How does a binder grip a mostly helical surface where leucine, methionine and valine lie among small polar side chains and charged groups? Oily patches favor being covered, yet any polar group buried with them gives up water and needs a new partner. This site belongs to an anti-sigma factor antagonist from Cyanophyceae, and the binder is a nanobody.

The target sequence: MIKVIELSGILDGTQVDAFHQQIGEALETGASVILVDLEKVTFMDSSGLGALASAHKKVRAAGKRLSFCSIGEQVKILFELTSMDQVFEVFPNREAFDQTVLSGAVS

The starting nanobody: QVQLQESGGGLVQPGGSLRLSCAASGFTFGIIVMRWYRQAPGEEREFVAFIFESVDLINYADSVKGRFTISRDNGKNTLYLQMNSLKPEDTAVYFCVAIGRNLELSWGQGTQVTVSS

Folding the sequences together gives this model.
Amino acid sequence: MIKVIELSGILDGTQVDAFHQQIGEALETGASVILVDLEKVTFMDSSGLGALASAHKKVRAAGKRLSFCSIGEQVKILFELTSMDQVFEVFPNREAFDQTVLSGAVS
Amino acid sequence: QVQLQESGGGLVQPGGSLRLSCAASGFTFGIIVMRWYRQAPGEEREFVAFIFESVDLINYADSVKGRFTISRDNGKNTLYLQMNSLKPEDTAVYFCVAIGRNLELSWGQGTQVTVSS
């Protein structure tokens, strides 16, 4: 089961609790893959990045897959500066995620 | 501002072990990532390991996986690098780096590690 979580705007400390709740709910409902779609995120600060890193650790500890897609330039730079680009699985867009994940699992 | 002081370097035989410390002082609660880098004579600076502080998310360079362990104390003021099964190619100056919430980098002065018989 794939769960898509779409975030938007500025990903900062004000969105952390809601995001963590969405991740927990996805795992409780049996998601095996969670996709976080960042297409509409225009800016991310260190609190937002911490939320993504925490989600990565939690989902991986549950034996499940967490992926991101559609990151903007500011988010890309933040990932590179903090080395999260070497940790997070990032697709250029949702279509690329679908092609990789669905073609590997179901065709 | 964060100030970093590395220690624990020295001379060690191949196969030996060494533990590096990086003491952080100043505005330390703003740190989000701690890293170890190394630089051998005549070479570019090389990534060794990092820890994302808030969630203990850790990664290593392939060349040190299984031999080196990054960790910190409970107070989060000291970063450690345990280096086991040391090889001559691990000879380098080892630097500690901190990244703050505003993405500013703070560098230590480095500590020399020499692995030779």

The structures here are computed, and every binding effect is a prediction rather than a measurement. Residues are numbered sequentially, without an antibody numbering scheme. Each candidate is made from the baseline, the best design so far, and compared with it. Edits are always to the binder.

At the start, the binder's CDR2 loop meets the target's helix from Leu49 to Lys57 and its patch around Met84, while CDR1 and CDR3 reach Ser46 and the stretch from Leu78 to Ser83.

Would you keep or drop a candidate with asparagine in place of Val33 and arginine in place of Leu103? Drop it; predicted binding suffers. Val33 in CDR1 rests on the target's Thr82, and Leu103 in CDR3 on its Leu78. The candidate has no reliable pose. Exchanging oily side chains for polar ones may make burial costly, but the edits cannot be judged separately.

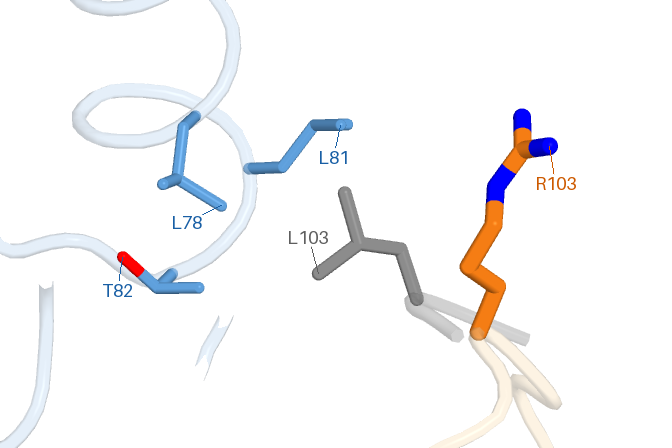
Arginine in place of Leu103, overlaid on the earlier pose near the target's Leu78, Leu81 and Thr82, with the old side chain gray, the new one orange and the target blue. Each close-up shows one of several predicted models, with close polar atoms joined by dashes; the discussion ignores those that don't recur across predictions.

Will lysine in place of Arg101 and phenylalanine in place of Leu103 let the binder engage the target more strongly? Yes, the prediction is for stronger binding. Position 101 in CDR3 only grazes the target's Ser46 either way. The new ring keeps leucine's contact with the target's Leu78 and extends to Asp45, Ser46, Leu49, Leu81 and Thr82. Fuller coverage is a plausible cause, though neither edit is isolated. Both enter the baseline.

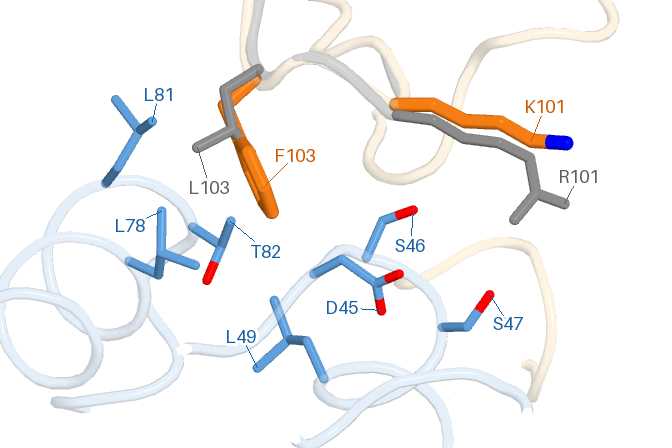
Phenylalanine in place of Leu103 and lysine in place of Arg101, with the target's Asp45, Ser46, Leu49, Leu78, Leu81 and Thr82.

True or false: with tryptophan in place of both Val55 and Asp56, the binder holds the target less tightly. True, as modeled. In CDR2, Val55 lies against the target's Ala53 and Ser54 and makes a backbone hydrogen bond to its Lys57. Trp55 adds the target's Gly50 but loses that bond, while Trp56, like the aspartate, hardly reaches Lys57. The bulky pair may shift the loop.

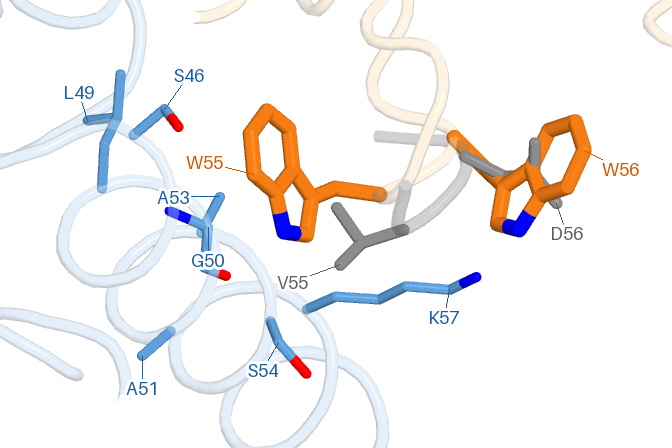
Tryptophan in place of Val55 and Asp56, near the target's Gly50, Ala53, Ser54 and Lys57.

What do serine in place of Phe52 and glycine in place of Leu57 do to affinity? They reduce predicted affinity sharply. Both sit in CDR2, where Phe52 covers the target's Leu49, Gly50, Ala53 and Met84, and Leu57 meets its His56 and Met84. No dependable pose emerges, presumably because so much hydrophobic surface is removed.

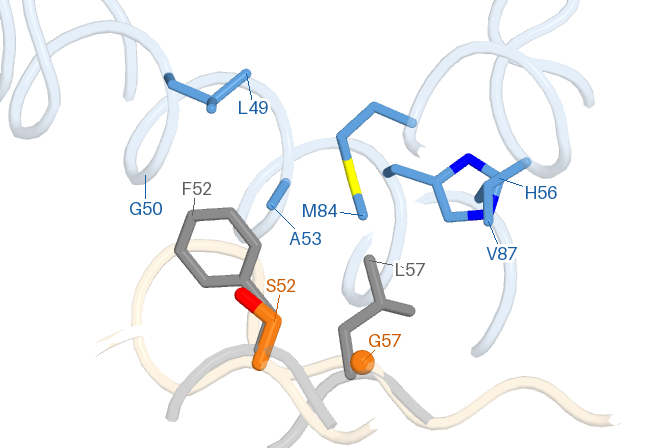
Serine in place of Phe52 and glycine in place of Leu57, overlaid on the earlier pose by the target's Leu49, Ala53, His56 and Met84.

With tyrosine in place of Lys101 and glutamine in place of Phe103, does the binder bind more or less avidly? Far less avidly, the modeling suggests, and its placement becomes uncertain. Lys101 has little contact to lose, whereas Phe103 covers the target's Leu49, Leu78 and Leu81. A polar amide seems a poor substitute there, although the tyrosine may contribute.

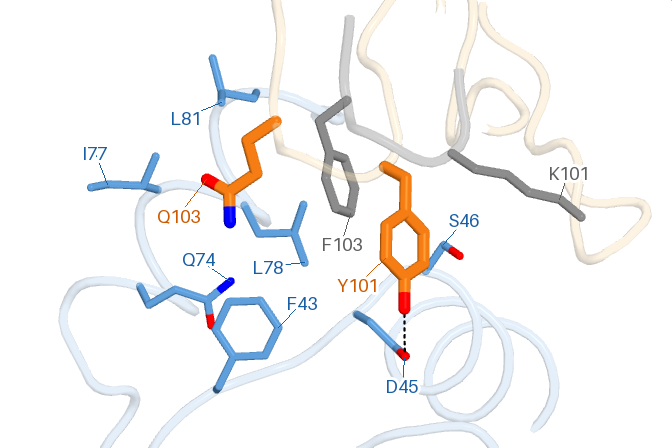
Glutamine in place of Phe103 and tyrosine in place of Lys101, with the target's Asp45, Ser46, Leu78 and Leu81.

Would methionine in place of Phe52 and tyrosine in place of Phe103 bind better or worse than the baseline? Much worse, by prediction, with no trustworthy pose. Both phenylalanines touch the target's Leu49. Methionine trades a flat ring for a flexible chain, and tyrosine brings a hydroxyl toward leucines. Either could be responsible.

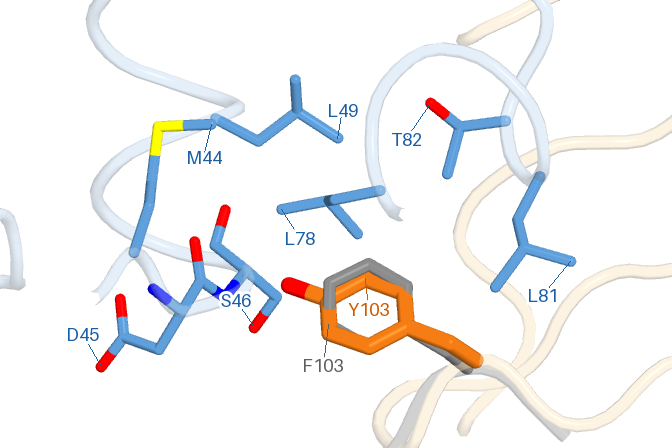
Tyrosine in place of Phe103, with the target's Ser46, Leu49, Leu78, Leu81 and Thr82.

Should valine in place of Leu57 be kept or dropped? Dropped, since computed binding weakens. Leucine presses against the target's His56 and Met84, while valine only skims these and their neighbors. Being a carbon shorter, it probably lacks the reach.

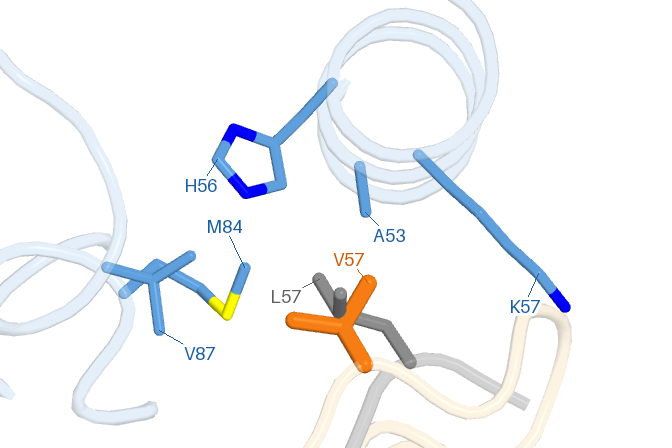
Valine in place of Leu57, near the target's Ala53, His56, Lys57, Met84 and Val87.

Will serine in place of Phe52, on its own, strengthen the grip? No, the predicted grip is far weaker. The ring over the target's Leu49, Gly50, Ala53 and Met84 is gone, and no convincing pose remains. This edit is enough to do the damage without the earlier glycine, which suggests that the ring anchors CDR2.

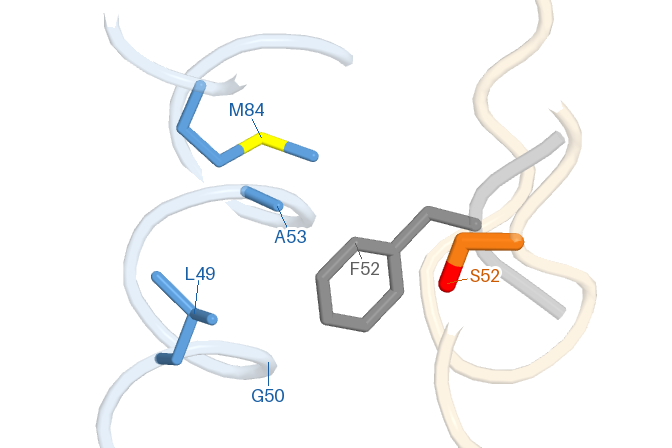
Serine in place of Phe52, with the target's Leu49, Gly50, Ala53 and Met84.

True or false: threonine in place of Ile99 makes the binder hold less tightly. False; it is predicted to bind more tightly. Ile99 in CDR3 only brushes the target's Leu81 and Thr82. Threonine hydrogen-bonds to the Leu81 backbone and nestles against Thr82, which the binder's Arg35 now also touches. The new bond apparently outweighs some packing lost by the binder's Leu57 and Phe103. Thr99 joins the baseline.

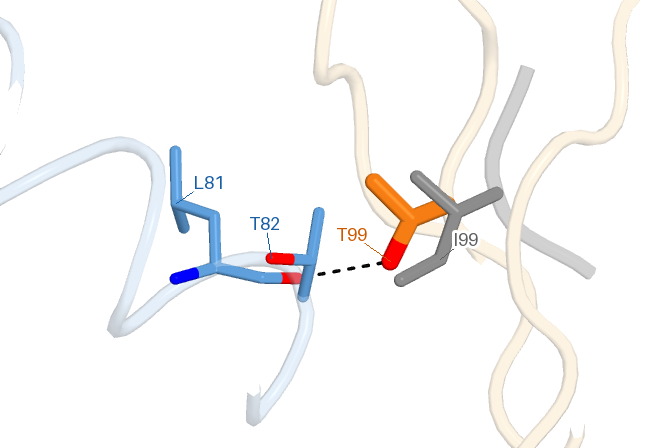
Threonine in place of Ile99, beside the target's Leu81 and Thr82.

What happens to affinity with asparagine in place of Val33 and tryptophan in place of Asn59? Predicted affinity stays about level, so the baseline stands. Asn33 keeps valine's contact with the target's Thr82 and adds a bond to its backbone. Trp59 in CDR2 retains the target's Val87, reaches His56 and Arg60, and bonds to the Gln86 backbone. Meanwhile the binder's Val55 loses its backbone bond and Phe103 leaves the target's Leu49, so gains and losses may cancel.

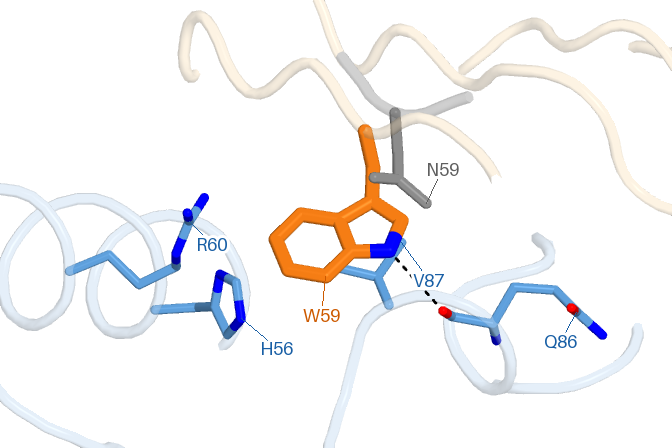
Tryptophan in place of Asn59, with the target's His56, Arg60, Gln86 and Val87.

With leucine in place of Thr99, is binding more or less avid? Much less avid, in the model. Leucine lies against the target's Leu81 and Thr82 but has no hydroxyl for the backbone bond. The binder's Arg35 also loses its packing on Thr82. Extra hydrocarbon seems unable to make up for the polar link.

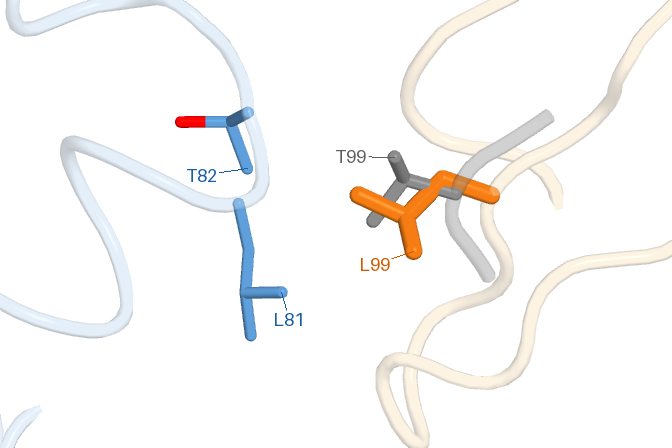
Leucine in place of Thr99, beside the target's Leu81 and Thr82.

Would serine in place of Gly30 and leucine in place of Phe103 do better or worse than the baseline? Predicted binding is far worse. Position 30 in CDR1 makes no lasting contact either way. Leucine touches the target's Leu78 and Leu81 but gives up Asp45, Ser46, Leu49 and Thr82, making the missing ring the likelier cause.

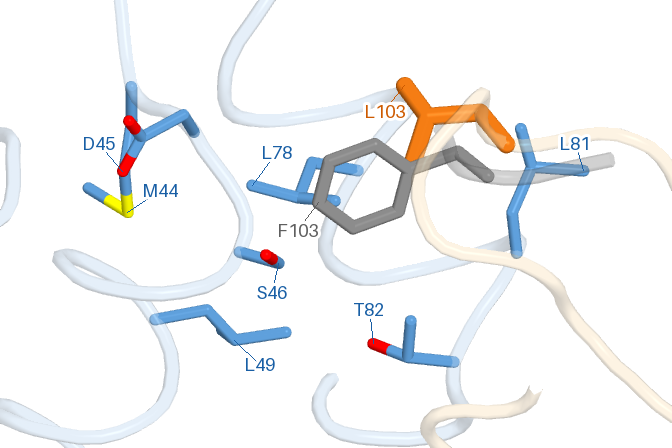
Leucine in place of Phe103, with the target's Asp45, Ser46, Leu49, Leu78, Leu81 and Thr82.

Would you keep or drop serine in place of Thr99? Drop it; expected binding falls steeply. Serine preserves the bond to the target's Leu81 backbone but loses the packing against Thr82. Taken with isoleucine and leucine, this suggests that the position needs both threonine's hydroxyl and its methyl group.

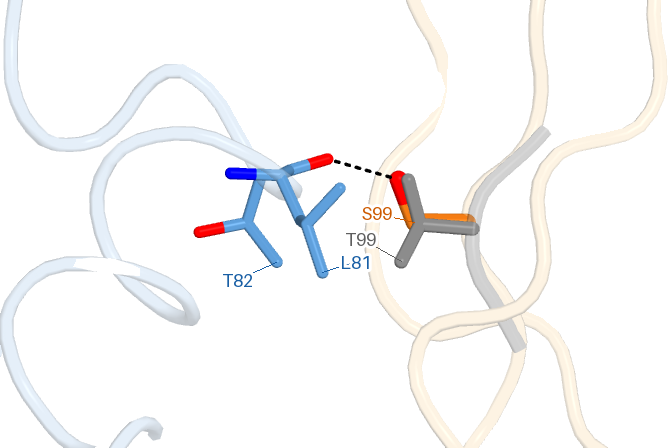
Serine in place of Thr99, beside the target's Leu81 and Thr82.

Will isoleucine in place of Val55 and valine in place of Leu105 help the binder engage more strongly? Yes, according to the prediction. Ile55 leaves the target's Gly50 but retains Ala53, Ser54 and the backbone bond to Lys57. Val105 in CDR3 touches the target's Leu81, as leucine does. The binder's Leu57 gains the target's Ala53 and Lys57, and its Arg35 packs against the target's Ser83, although Ile32 leaves the target's Ser46. The interface may simply settle better, and neither edit can take sole credit. Both are carried forward.

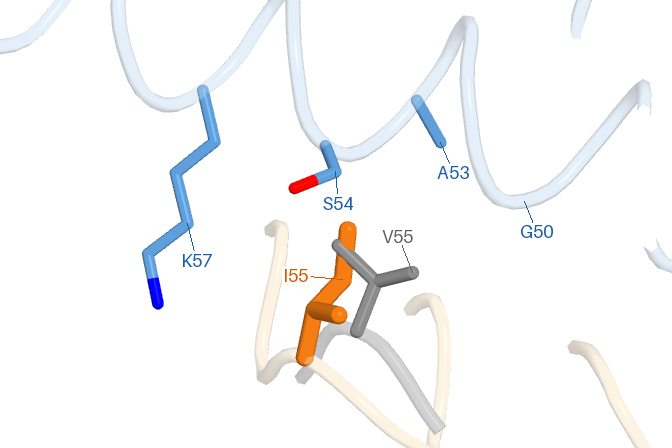
Isoleucine in place of Val55, with the target's Gly50, Ala53, Ser54 and Lys57.

True or false: tryptophan in place of Phe52 loosens binding. True, in the computed comparison. Tryptophan covers the same target residues, Leu49, Gly50, Ala53 and Met84, and the binder's Asp56 gains a salt bridge to the target's Lys57. However, the binder's Phe50, Ile55 and Leu57 all lose some packing, as though the larger ring displaces its neighbors.

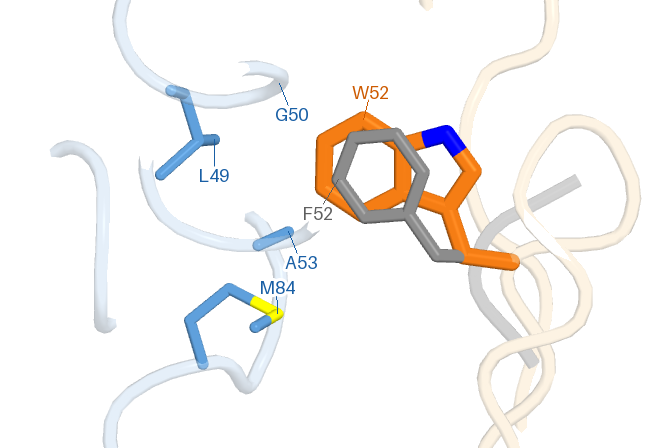
Tryptophan in place of Phe52, against the target's Leu49, Gly50, Ala53 and Met84.

What do tryptophan in place of Arg35 and tyrosine in place of Phe103 do to affinity? They lower predicted affinity greatly and leave the pose unresolved. Arg35 in CDR1 hydrogen-bonds to the target's Ser83 and Leu81 backbone, an arrangement tryptophan is unlikely to reproduce. Tyrosine again adds a hydroxyl to the ring beside the target's Leu78. Their shares of the loss are unknown.

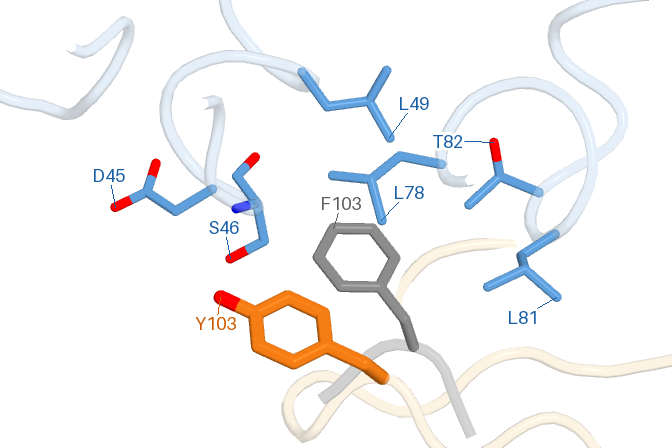
Tyrosine in place of Phe103, overlaid on the earlier pose near the target's Asp45, Ser46, Leu78 and Thr82.

With serine in place of Lys101, does the binder bind more or less avidly? Apparently neither; modeled binding looks unchanged, and lysine stays. Both side chains merely graze the target's Ser46, so length and charge seem to matter little here.

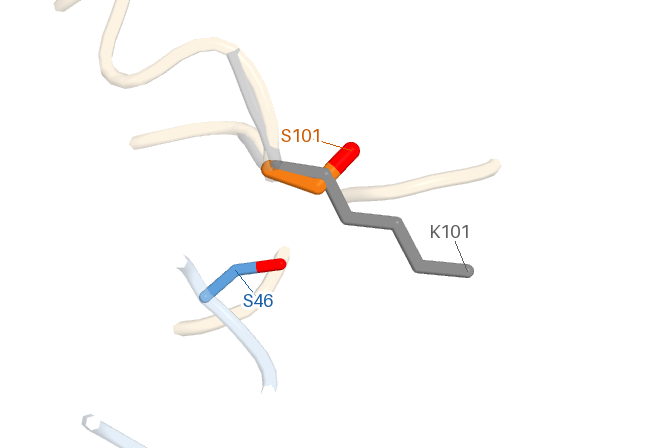
Serine in place of Lys101, near the target's Ser46.

Would tryptophan in place of Phe52 and arginine in place of Glu104 bind better or worse than the baseline? Worse, by prediction. Position 104 in CDR3 has no persistent target contact with either charge. Trp52 covers the same patch as phenylalanine, but the binder's Phe50 and Ile55 again lose packing, and its Ile58 loses a backbone bond to the target's Arg60. The charge reversal does not appear to rescue the larger ring.

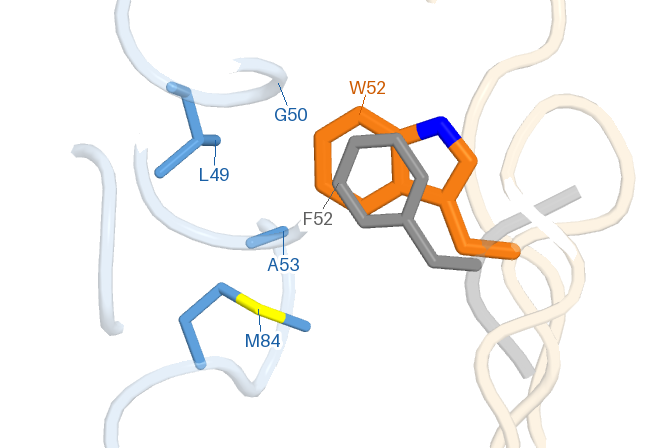
Tryptophan in place of Phe52, with the target's Leu49, Gly50, Ala53 and Met84.

Would you keep or drop serine in place of Gly30 alone? Either way, predicted binding is about the same, and glycine remains. Neither residue stays in touch with the target. This supports attributing the earlier loss with Ser30 to its partner edit, leucine in place of Phe103.

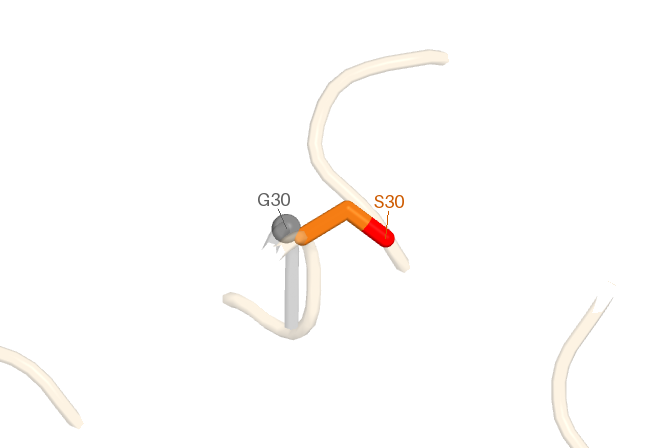
Serine in place of Gly30, with no target residue close enough to be drawn.

The best design overall carries Ile55, Thr99, Lys101, Phe103 and Val105. It is predicted to bind far better than the starting nanobody, and its interface is modeled with confidence.

Its sequence: QVQLQESGGGLVQPGGSLRLSCAASGFTFGIIVMRWYRQAPGEEREFVAFIFESIDLINYADSVKGRFTISRDNGKNTLYLQMNSLKPEDTAVYFCVATGKNFEVSWGQGTQVTVSS

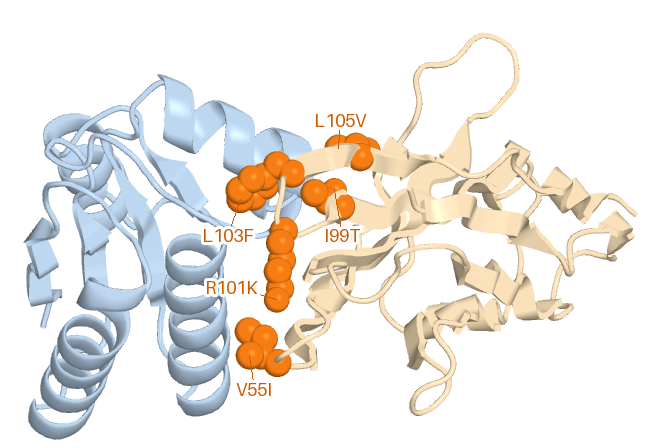
The final complex, with the target pale blue, the binder pale orange and side chains that differ from the start as orange spheres.

What, then, does this target want from a binder? The predictions favor phenylalanine at binder position 52, over the target's Leu49, Gly50, Ala53 and Met84, and at 103, across its Asp45, Ser46, Leu78 and Thr82. They favor threonine at 99, which both bonds to the target's Leu81 backbone and packs against Thr82. The binder's Arg35 and framework Tyr37 add hydrogen bonds to the target's Ser83, and its Phe50 covers the target's Met84 and Val87, though none of these is tested alone. Branched aliphatic side chains suit the surroundings: isoleucine at 55, leucine at 57 and valine at 105.

The predictions argue against serine or tryptophan at 52, a shorter side chain at 57, and losing either the hydroxyl or the methyl at 99. Polar replacements at 103 and tryptophans at 55 and 56 also fare poorly, though only tried in paired edits. Serine at 30 or 101 makes little difference. Above all, the models favor closely fitted hydrophobic side chains alongside well-placed hydrogen bonds to the target's backbone.